# A minibinder for a putative signal peptide protein from Alphaproteobacteria

A tryptophan on a β-strand, with glutamates and small polar residues nearby, is the landmark of this site. The target is a putative signal peptide protein from Alphaproteobacteria, possibly just one domain of it, and the binder has 78 residues and three helices. Structures and binding outcomes alike are a model's predictions, plausible perhaps, but never measured.

Target sequence: MTKKTTTVALALAGLVASSFAASAKTSHVGEFRDWGVYQNTQLPGNKCYALTVPSSFLPAGVRHGDNFIIISKSGGGYSPQLVMGYQLKADSTVRVMVDGAQFPFFTEGNRAWAQNEGDEARIISAMRSGRSVNVQATSVRGTQTRYTFSLMGLSASLQRVDRC

Starting binder: MATFEELMEMLDSLAKRIEEMPLTEESIKEKINELRSILREHKDSIDSLTPDERFAFLLYWSNLFRDLHYILKKVQAR

Folding the sequences together gives this model.
């Protein structure tokens, strides 16, 4: 039961130490419509990730900062992560909608991940066949934010991530 | 916020979640403290990362938080 937690903690310790072993550079290695693919040699395993930014922001007239959907490989699959330009309300749920399918994300700081591990594959599958992602979040100040992200180029970007 | 401080806050949040679990092993708490020590040892290197290096580093580090979240949920759901 605790063996997995211990293994992850040991992996964290080893990976932090190895991250300082060499100077690394992030390279832009592909652009696929609305998605970019980047490579960084400090990342373990597959060193590439796909990234996009919102095409629309609500509410108007507030500071949104920089917001991203990032997809990287973890544990043999793809891991979607949201990075917001602001701190998310503690213990809030971010609503992620891929066309009509809704997935809850849990939060930590300015970041969010799929609440349920089984949803990651379903989210990626929906993204490959979908047109957009709509994200509804709550900032630490209580502002409800909404973003639309384009999925144009996602499948090609994931193929490039696979060839990293 | 400086990258080192952001990582320490994430570890503190993780430690708090572990303390709230019904079955918490002391070996897990010891591993969290070991991670704090490693981060402190490398603070200057962490805080001297370029913006691109910081972005990739935090992406990777934060996904380990996701991994631990899923492990903790499996323990709870047991």
């Amino acid at each position: 039961m605790t063996k997995k937690t211990t293994t992850v903690a040991l992996a964290l310790a080893g990976l932090v130490a190895s991250s300082f072993a060499a100077s690394a550079k992030t390279s832009h290695v592909g652009e696929f419509r609305d998605w970019g693919v980047y490579q960084n040699t400090q990342l373990p395993g597959n060193k590439c990730y796909a990234l996009t930014v919102p095409s629309s922001f609500l509410p108007a007239g507030v500071r949104h900062g920089d917001n991203f959907i990032i997809i990287s490989k973890s544990g043999g699959g793809y891991s979607p992560q949201l990075v917001m330009g602001y701190q998310l309300k503690a213990d809030s749920t971010v609503r992620v909608m891929v066309d009509g399918a809704q997935f809850p994300f849990f939060t930590e700081g300015n970041r969010a991940w799929a609440q349920n591990e089984g949803d990651e594959a379903r989210i990626i599958s929906a993204m490959r066949s979908g047109r957009s992602v709509n994200v509804q979040a709550t900032s630490v100040r209580g502002t409800q934010t909404r973003y639309t992200f384009s999925l144009m180029g996602l499948s090609a970007s994931l193929q490039r991530v696979d060839r990293c | 916020m400086a990258t080192f401080e952001e990582l320490m806050e994430m570890l503190d949040s993780l430690a708090k979640r572990i303390e709230e679990m019904p079955l918490t092993e002391e070996s897990i708490k010891e591993k969290i403290n070991e991670l704090r020590s490693i981060l402190r040892e490398h603070k200057d290197s962490i805080d001297s990362l370029t913006p691109d290096e910081r972005f990739a580093f935090l992406l990777y580090w934060s996904n380990l938080f996701r991994d631990l979240h899923y492990i903790l949920k499996k323990v709870q759901a047991r």

Each candidate makes one or two replacements in the binder and is compared with the running best, initially the starting design. Replacements are carried forward only when predicted binding improves.

## p.Leu59Ala and p.Tyr70His

Q: In the binder's third helix, Leu59 rests against target Tyr49 and Ile70, while Tyr70 hydrogen-bonds to target Glu120 and the Ala114 backbone. What do p.Leu59Ala and p.Tyr70His do together?

A: Predicted binding is essentially unchanged. His70 touches target Asn116 and Glu117 without the tyrosine's hydrogen bonds, and Ala59 trades leucine's packing for a backbone hydrogen bond to target Gln81. Binder Ala56 now meets target Tyr49, so gains may offset losses.

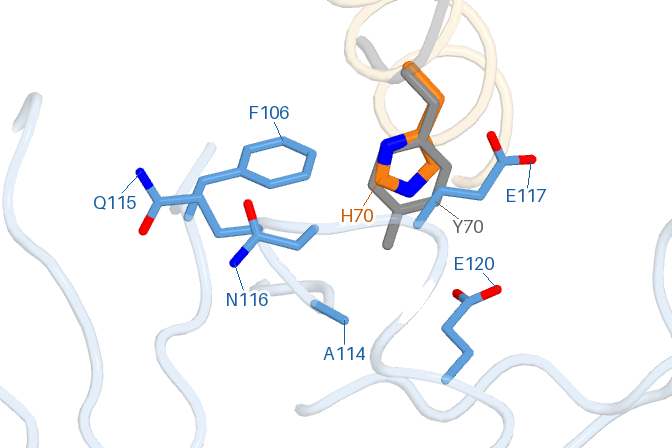
The p.Tyr70His site near target Asn116, Glu117 and Glu120, with the old side chain gray, the new one orange and target residues blue. Each close-up shows one of several predicted models, with close polar atoms joined by dashes; some don't hold up in repeat predictions, and the text doesn't count them.

## p.Leu59Asp

Q: What happens when p.Leu59Asp puts a charge where leucine meets target Tyr49 and Ile70?

A: Predicted binding is reduced. Asp59 hydrogen-bonds to target Gln81, but the hydrophobic contacts disappear and the binder moves. A carboxylate is probably costly to strip of water beside this nonpolar patch.

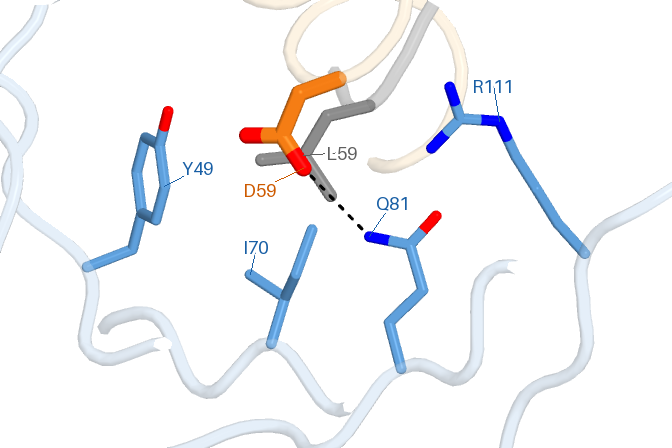
Close-up of p.Leu59Asp with target Tyr49, Ile70 and Gln81.

## p.Glu53Gln

Q: Binder Glu53, in the third helix, only grazes target Ser23, Ala24 and Gln42. Does neutralizing it with p.Glu53Gln matter?

A: The candidate leaves predicted binding about the same. Gln53 skims those residues and target Ala22, suggesting that the negative charge contributes little at this edge.

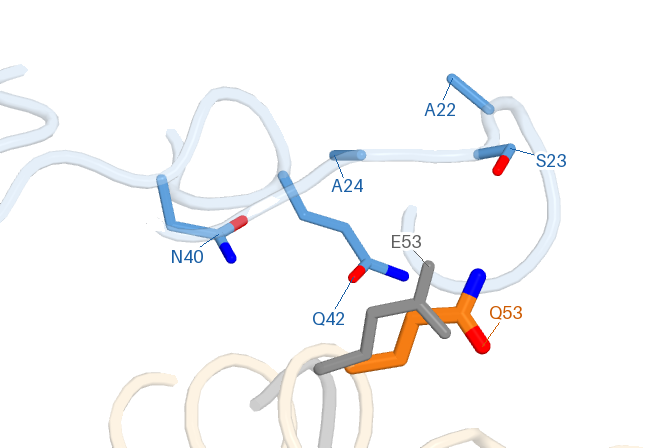
Close-up of p.Glu53Gln with target Ser23, Ala24 and Gln42.

## p.Phe65Pro

Q: Binder Phe65 lies against target Glu108 and Trp113. How does p.Phe65Pro, a proline within the third helix, fare?

A: Predicted binding is improved, and this becomes the running best. Pro65 keeps both partners while the binder resettles: its Arg36 gains a salt bridge to target Glu108, and its Leu58 reaches target Val83. Proline usually strains a helix, but its compact ring may allow a better fit here.

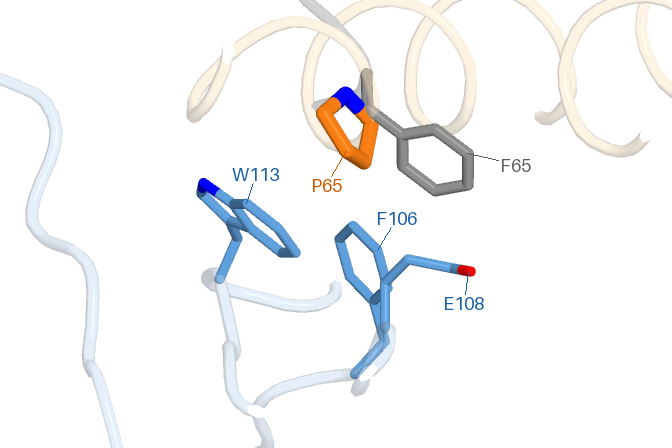
Close-up of p.Phe65Pro with target Phe106, Glu108 and Trp113.

## p.Arg36Lys

Q: Arg36, in the binder's second helix, forms that salt bridge with target Glu108. Can lysine stand in through p.Arg36Lys?

A: The replacement is computed to be unfavorable. Lys36 still touches Glu108, but the salt bridge is gone. Arginine's longer reach and broad guanidinium group probably matter as well as its charge.

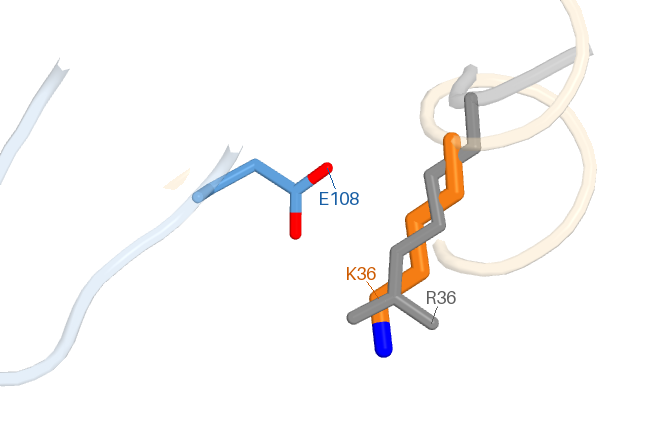
Close-up of p.Arg36Lys with target Glu108.

## p.Leu64Gly and p.His69Trp

Q: Binder Leu64 has no consistent target partner, while His69 meets target Phe106 and hydrogen-bonds to the Gln115 backbone. What follows from p.Leu64Gly with p.His69Trp?

A: Predicted binding is greatly reduced. Trp69 keeps histidine's contacts and Gly64 adds none, but binder Lys73 loses its hydrogen bonds. Glycine may loosen the helix, or tryptophan may displace its neighbors; the pair cannot separate these explanations.

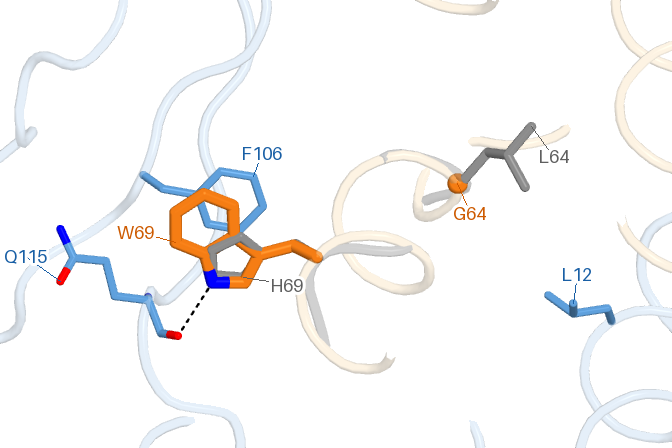
Close-up of p.His69Trp and p.Leu64Gly with target Leu12, Phe106 and Gln115.

## p.Lys73Gln

Q: Late in the third helix, binder Lys73 hydrogen-bonds to target Asn116 and the Gln115 backbone. What is the effect of p.Lys73Gln?

A: It is computed to be strongly unfavorable, and the binder can no longer be placed reliably. Glutamine can donate hydrogen bonds, but may lack the reach or charge that suits this loop beside target Glu117.

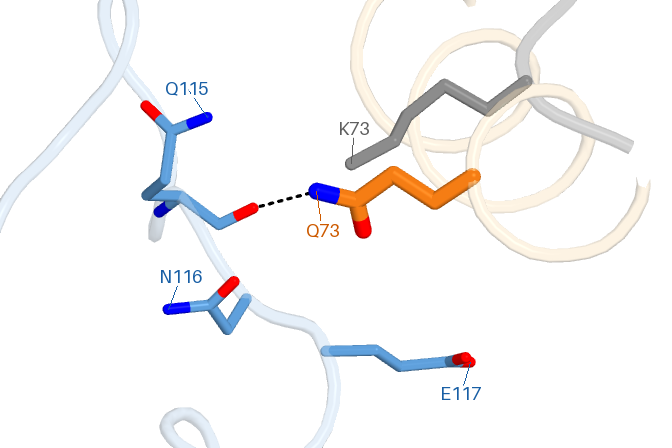
Close-up of p.Lys73Gln with target Gln115, Asn116 and Glu117.

## p.Trp61Glu and p.Tyr70Ile

Q: Binder Trp61 leans on target Arg111, and Tyr70 hydrogen-bonds to target Ala114 and Glu120. How do p.Trp61Glu and p.Tyr70Ile perform together?

A: Predicted binding is sharply reduced. The binder repositions and Glu61 forms a salt bridge with Arg111, while Ile70 retains only target Glu117. The new charge pair apparently cannot make up for the lost rings and hydrogen bonds, though neither replacement is isolated.

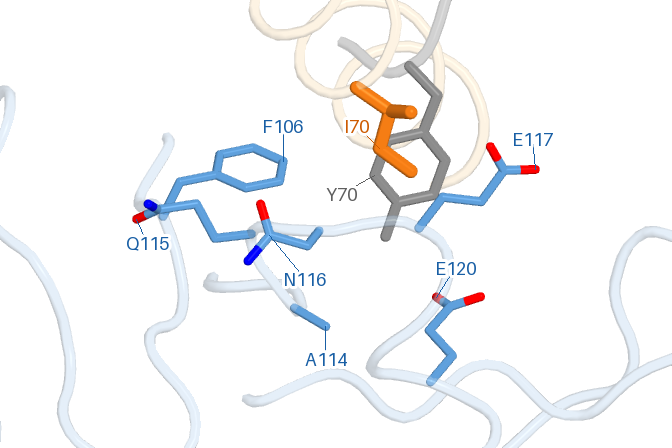
Close-up of p.Tyr70Ile with target Ala114, Glu117 and Glu120.

## p.Ser62Thr and p.Asn63Leu

Q: Midway along the third helix, binder Ser62 hydrogen-bonds to target Gln81 and, through its backbone, Trp113; binder Asn63 bonds to target Ser72 and Trp113. What about p.Ser62Thr with p.Asn63Leu?

A: The pair is computed to be highly unfavorable, with no dependable binding arrangement. Threonine adds a branch and leucine removes a polar group, and either could disturb this polar patch.

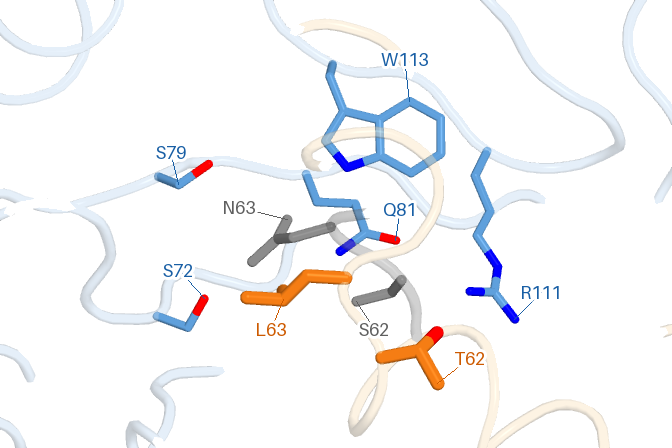
The p.Asn63Leu and p.Ser62Thr variant laid onto the earlier design's pose, with target Ser72, Gln81 and Trp113.

## p.Leu58Met and p.Ile71Asn

Q: Binder Leu58 touches target Val83 and Arg111, also bonding to the latter through its backbone; binder Ile71 has no lasting target contact. What comes of p.Leu58Met with p.Ile71Asn?

A: Predicted binding is roughly unchanged. Met58 keeps leucine's contacts and adds target Ile70, and Asn71 stays uninvolved. The binder moves and its Ser62 loses the bond to target Gln81, perhaps canceling any gain.

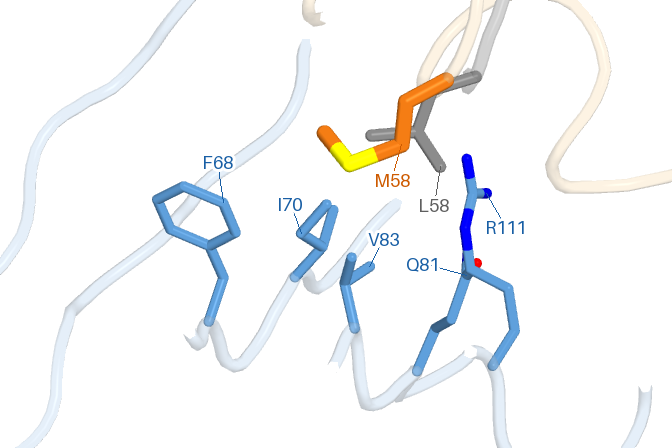
Close-up of p.Leu58Met with target Ile70, Val83 and Arg111.

## p.Leu58Ile

Q: Does it matter if p.Leu58Ile swaps the leucine beside target Val83 and Arg111 for its isomer?

A: Predicted binding is greatly reduced, and the complex becomes uncertain. Leucine and methionine are both unbranched at the β-carbon, so isoleucine's branch close to the backbone may be the obstacle.

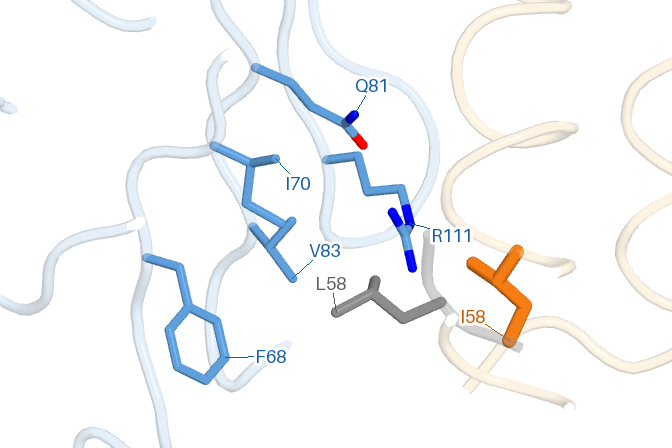
Close-up of p.Leu58Ile with target Ile70, Val83 and Arg111.

## p.Asn63Asp

Q: Binder Asn63 hydrogen-bonds to target Ser72 and Trp113. What does p.Asn63Asp, similar in shape but charged, do?

A: The replacement is computed to be favorable and joins Pro65 in the running best. Asp63 loses those hydrogen bonds and only brushes target Ser72, Lys73 and Ser74. Attraction to that lysine is conceivable, but the contacts do not explain the gain.

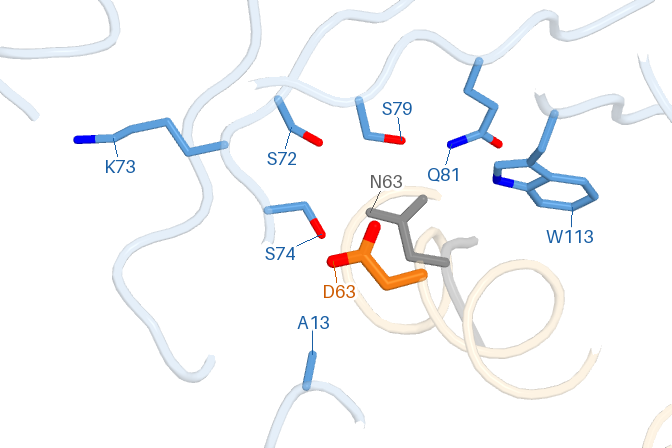
Close-up of p.Asn63Asp with target Ser72, Lys73, Ser74 and Trp113.

## p.Ser62Thr

Q: In the running best, binder Ser62 hydrogen-bonds through its backbone to target Trp113. How does p.Ser62Thr fare alone?

A: Predicted binding is severely reduced, with no trustworthy placement. An added methyl group is enough, suggesting little room where the helix approaches the target. It could also account for the earlier result with p.Asn63Leu.

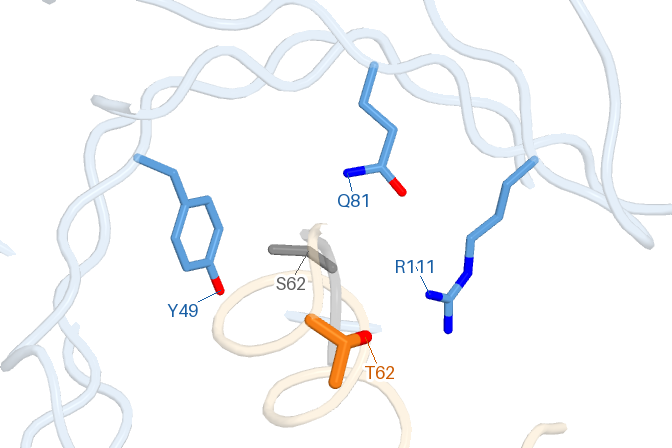
Close-up of p.Ser62Thr with target Tyr49, Gln81 and Arg111.

## p.Glu53Arg

Q: Binder Glu53 now makes only glancing contact with target Ala24. What if p.Glu53Arg reverses its charge?

A: This is computed to be strongly unfavorable, leaving the binder's position unresolved. Since glutamine was tolerated earlier, added length or positive charge is a likelier cause than loss of the acid. The sparse contacts cannot settle it.

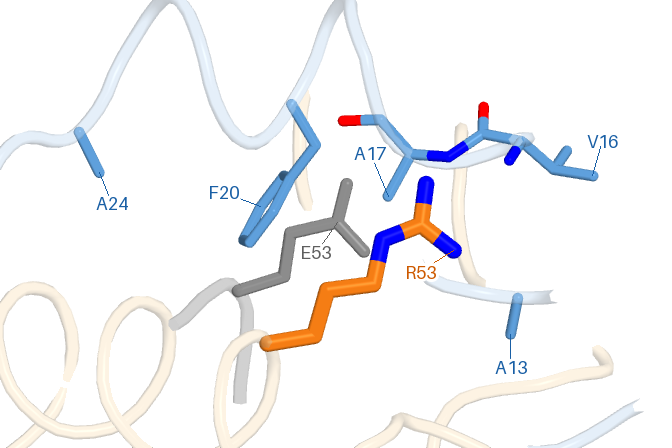
Close-up of p.Glu53Arg with target Val16, Phe20 and Ala24.

## p.Asp52Leu

Q: Early in the third helix, binder Asp52 forms a salt bridge with target Lys25. What is the result of p.Asp52Leu?

A: Predicted binding is much reduced, and no reliable complex emerges. Leucine cannot pair with lysine, so the replacement probably removes a polar anchor at this end of the helix.

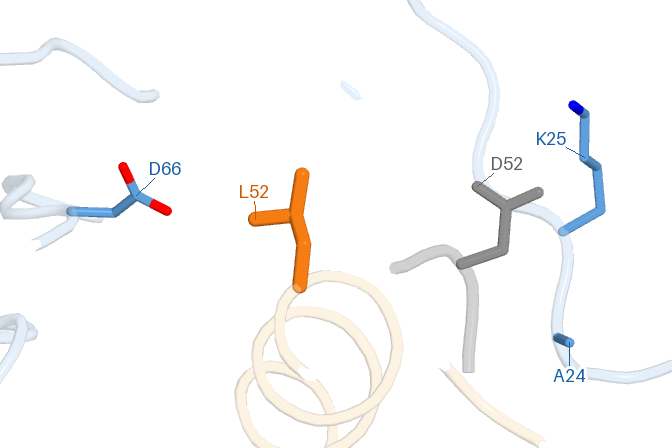
The p.Asp52Leu variant laid onto the earlier design's pose, with target Ala24 and Lys25.

## p.Phe4Ile and p.Tyr70Phe

Q: Phe4, in the binder's first helix, touches target Ala24, and binder Tyr70 still hydrogen-bonds to target Ala114 and Glu120. What do p.Phe4Ile and p.Tyr70Phe bring?

A: Together they are computed to be very unfavorable, with no clear docking arrangement. Losing the tyrosine hydroxyl may contribute, although polar histidine was tolerated there in another pair. Isoleucine could also disrupt the first helix's packing.

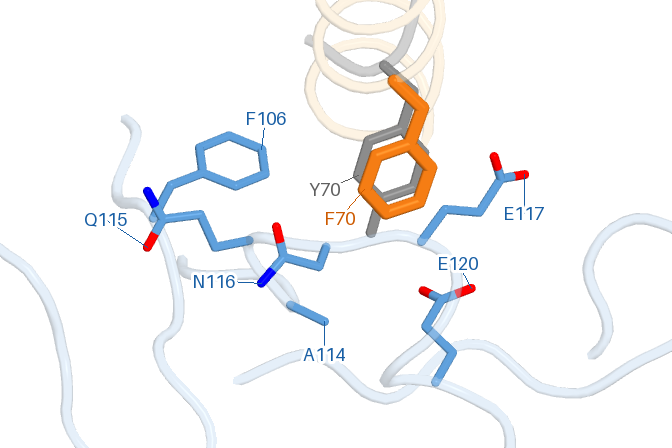
Close-up of p.Tyr70Phe with target Ala114, Glu117 and Glu120.

## p.Ser62Tyr

Q: What happens when p.Ser62Tyr introduces an aromatic ring at the serine whose backbone bonds to target Trp113?

A: Predicted binding is heavily reduced, and the model cannot settle on a placement. Tyrosine and threonine both keep a hydroxyl but add bulk, so crowding is a plausible shared cause.

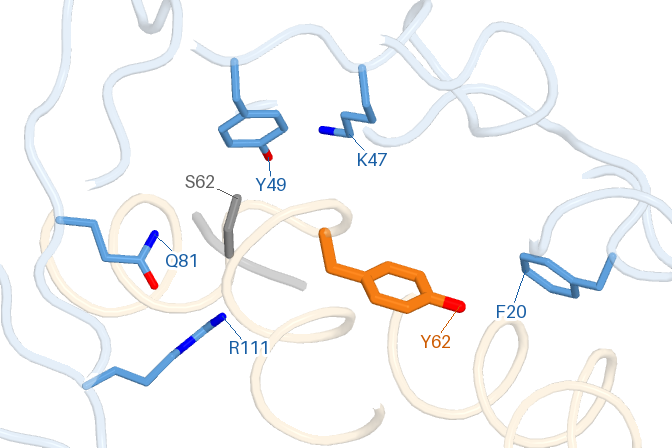
The p.Ser62Tyr variant laid onto the earlier design's pose, with target Tyr49, Gln81 and Arg111.

## p.Leu59Met and p.Asp67Glu

Q: Binder Leu59 touches target Leu43 and Tyr49, with a backbone hydrogen bond to the latter; binder Asp67 has no regular target partner. How do p.Leu59Met and p.Asp67Glu fare?

A: Predicted binding is improved, and both are carried forward. The binder adjusts, with Met59 against target Leu43 and Ile70, and binder Ser62 replacing Leu58 against target Arg111. Flexible methionine may suit the nonpolar patch, while Glu67, still without a partner, may stabilize the helix. Neither can take the credit alone.

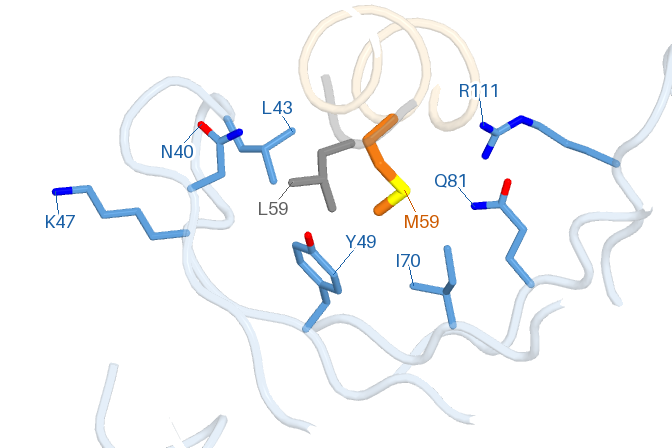
Close-up of p.Leu59Met with target Leu43, Tyr49 and Ile70.

## The resulting design

The best design overall carries p.Leu59Met, p.Asn63Asp, p.Phe65Pro and p.Asp67Glu. Its predicted binding is greatly improved over the start, and its interface is modelled with confidence.

Final binder: MATFEELMEMLDSLAKRIEEMPLTEESIKEKINELRSILREHKDSIDSLTPDERFAFLMYWSDLPRELHYILKKVQAR

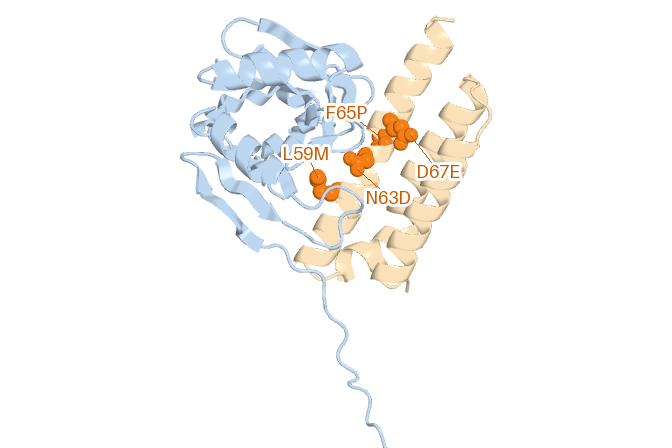
The whole final complex, with the target pale blue, the binder pale orange and side chains that differ from the start as orange spheres.

## What this target wants from a binder

The predictions favor an interface carried mainly by the third helix. Near its start, binder Asp52 supplies polar contacts, finally with target Thr26 and Asn40, while hydrophobic binder Phe55 and Met59 cover target Leu43, Tyr49 and Ile70. Beside target Trp113, they favor small serine at binder position 62 and proline at 65, with aspartate preferred at 63 for unclear reasons.

Farther along, the favored residues offer hydrogen bonds and positive charge. Binder Arg66 and Lys74, never varied, pair with target Glu120 and Glu117 respectively, while binder His69, Tyr70 and Lys73 bond to the target's Ala114–Asn116 stretch. From the second helix, arginine at 36 suits target Glu108 better than lysine does.

In the binder, the predictions argue against extra bulk at 62, β-branching at 58, aspartate at 59, arginine at 53, leucine at 52 and glutamine at 73. Nonpolar residues at 70 and glycine at 64 also look risky, though each appears only alongside another replacement.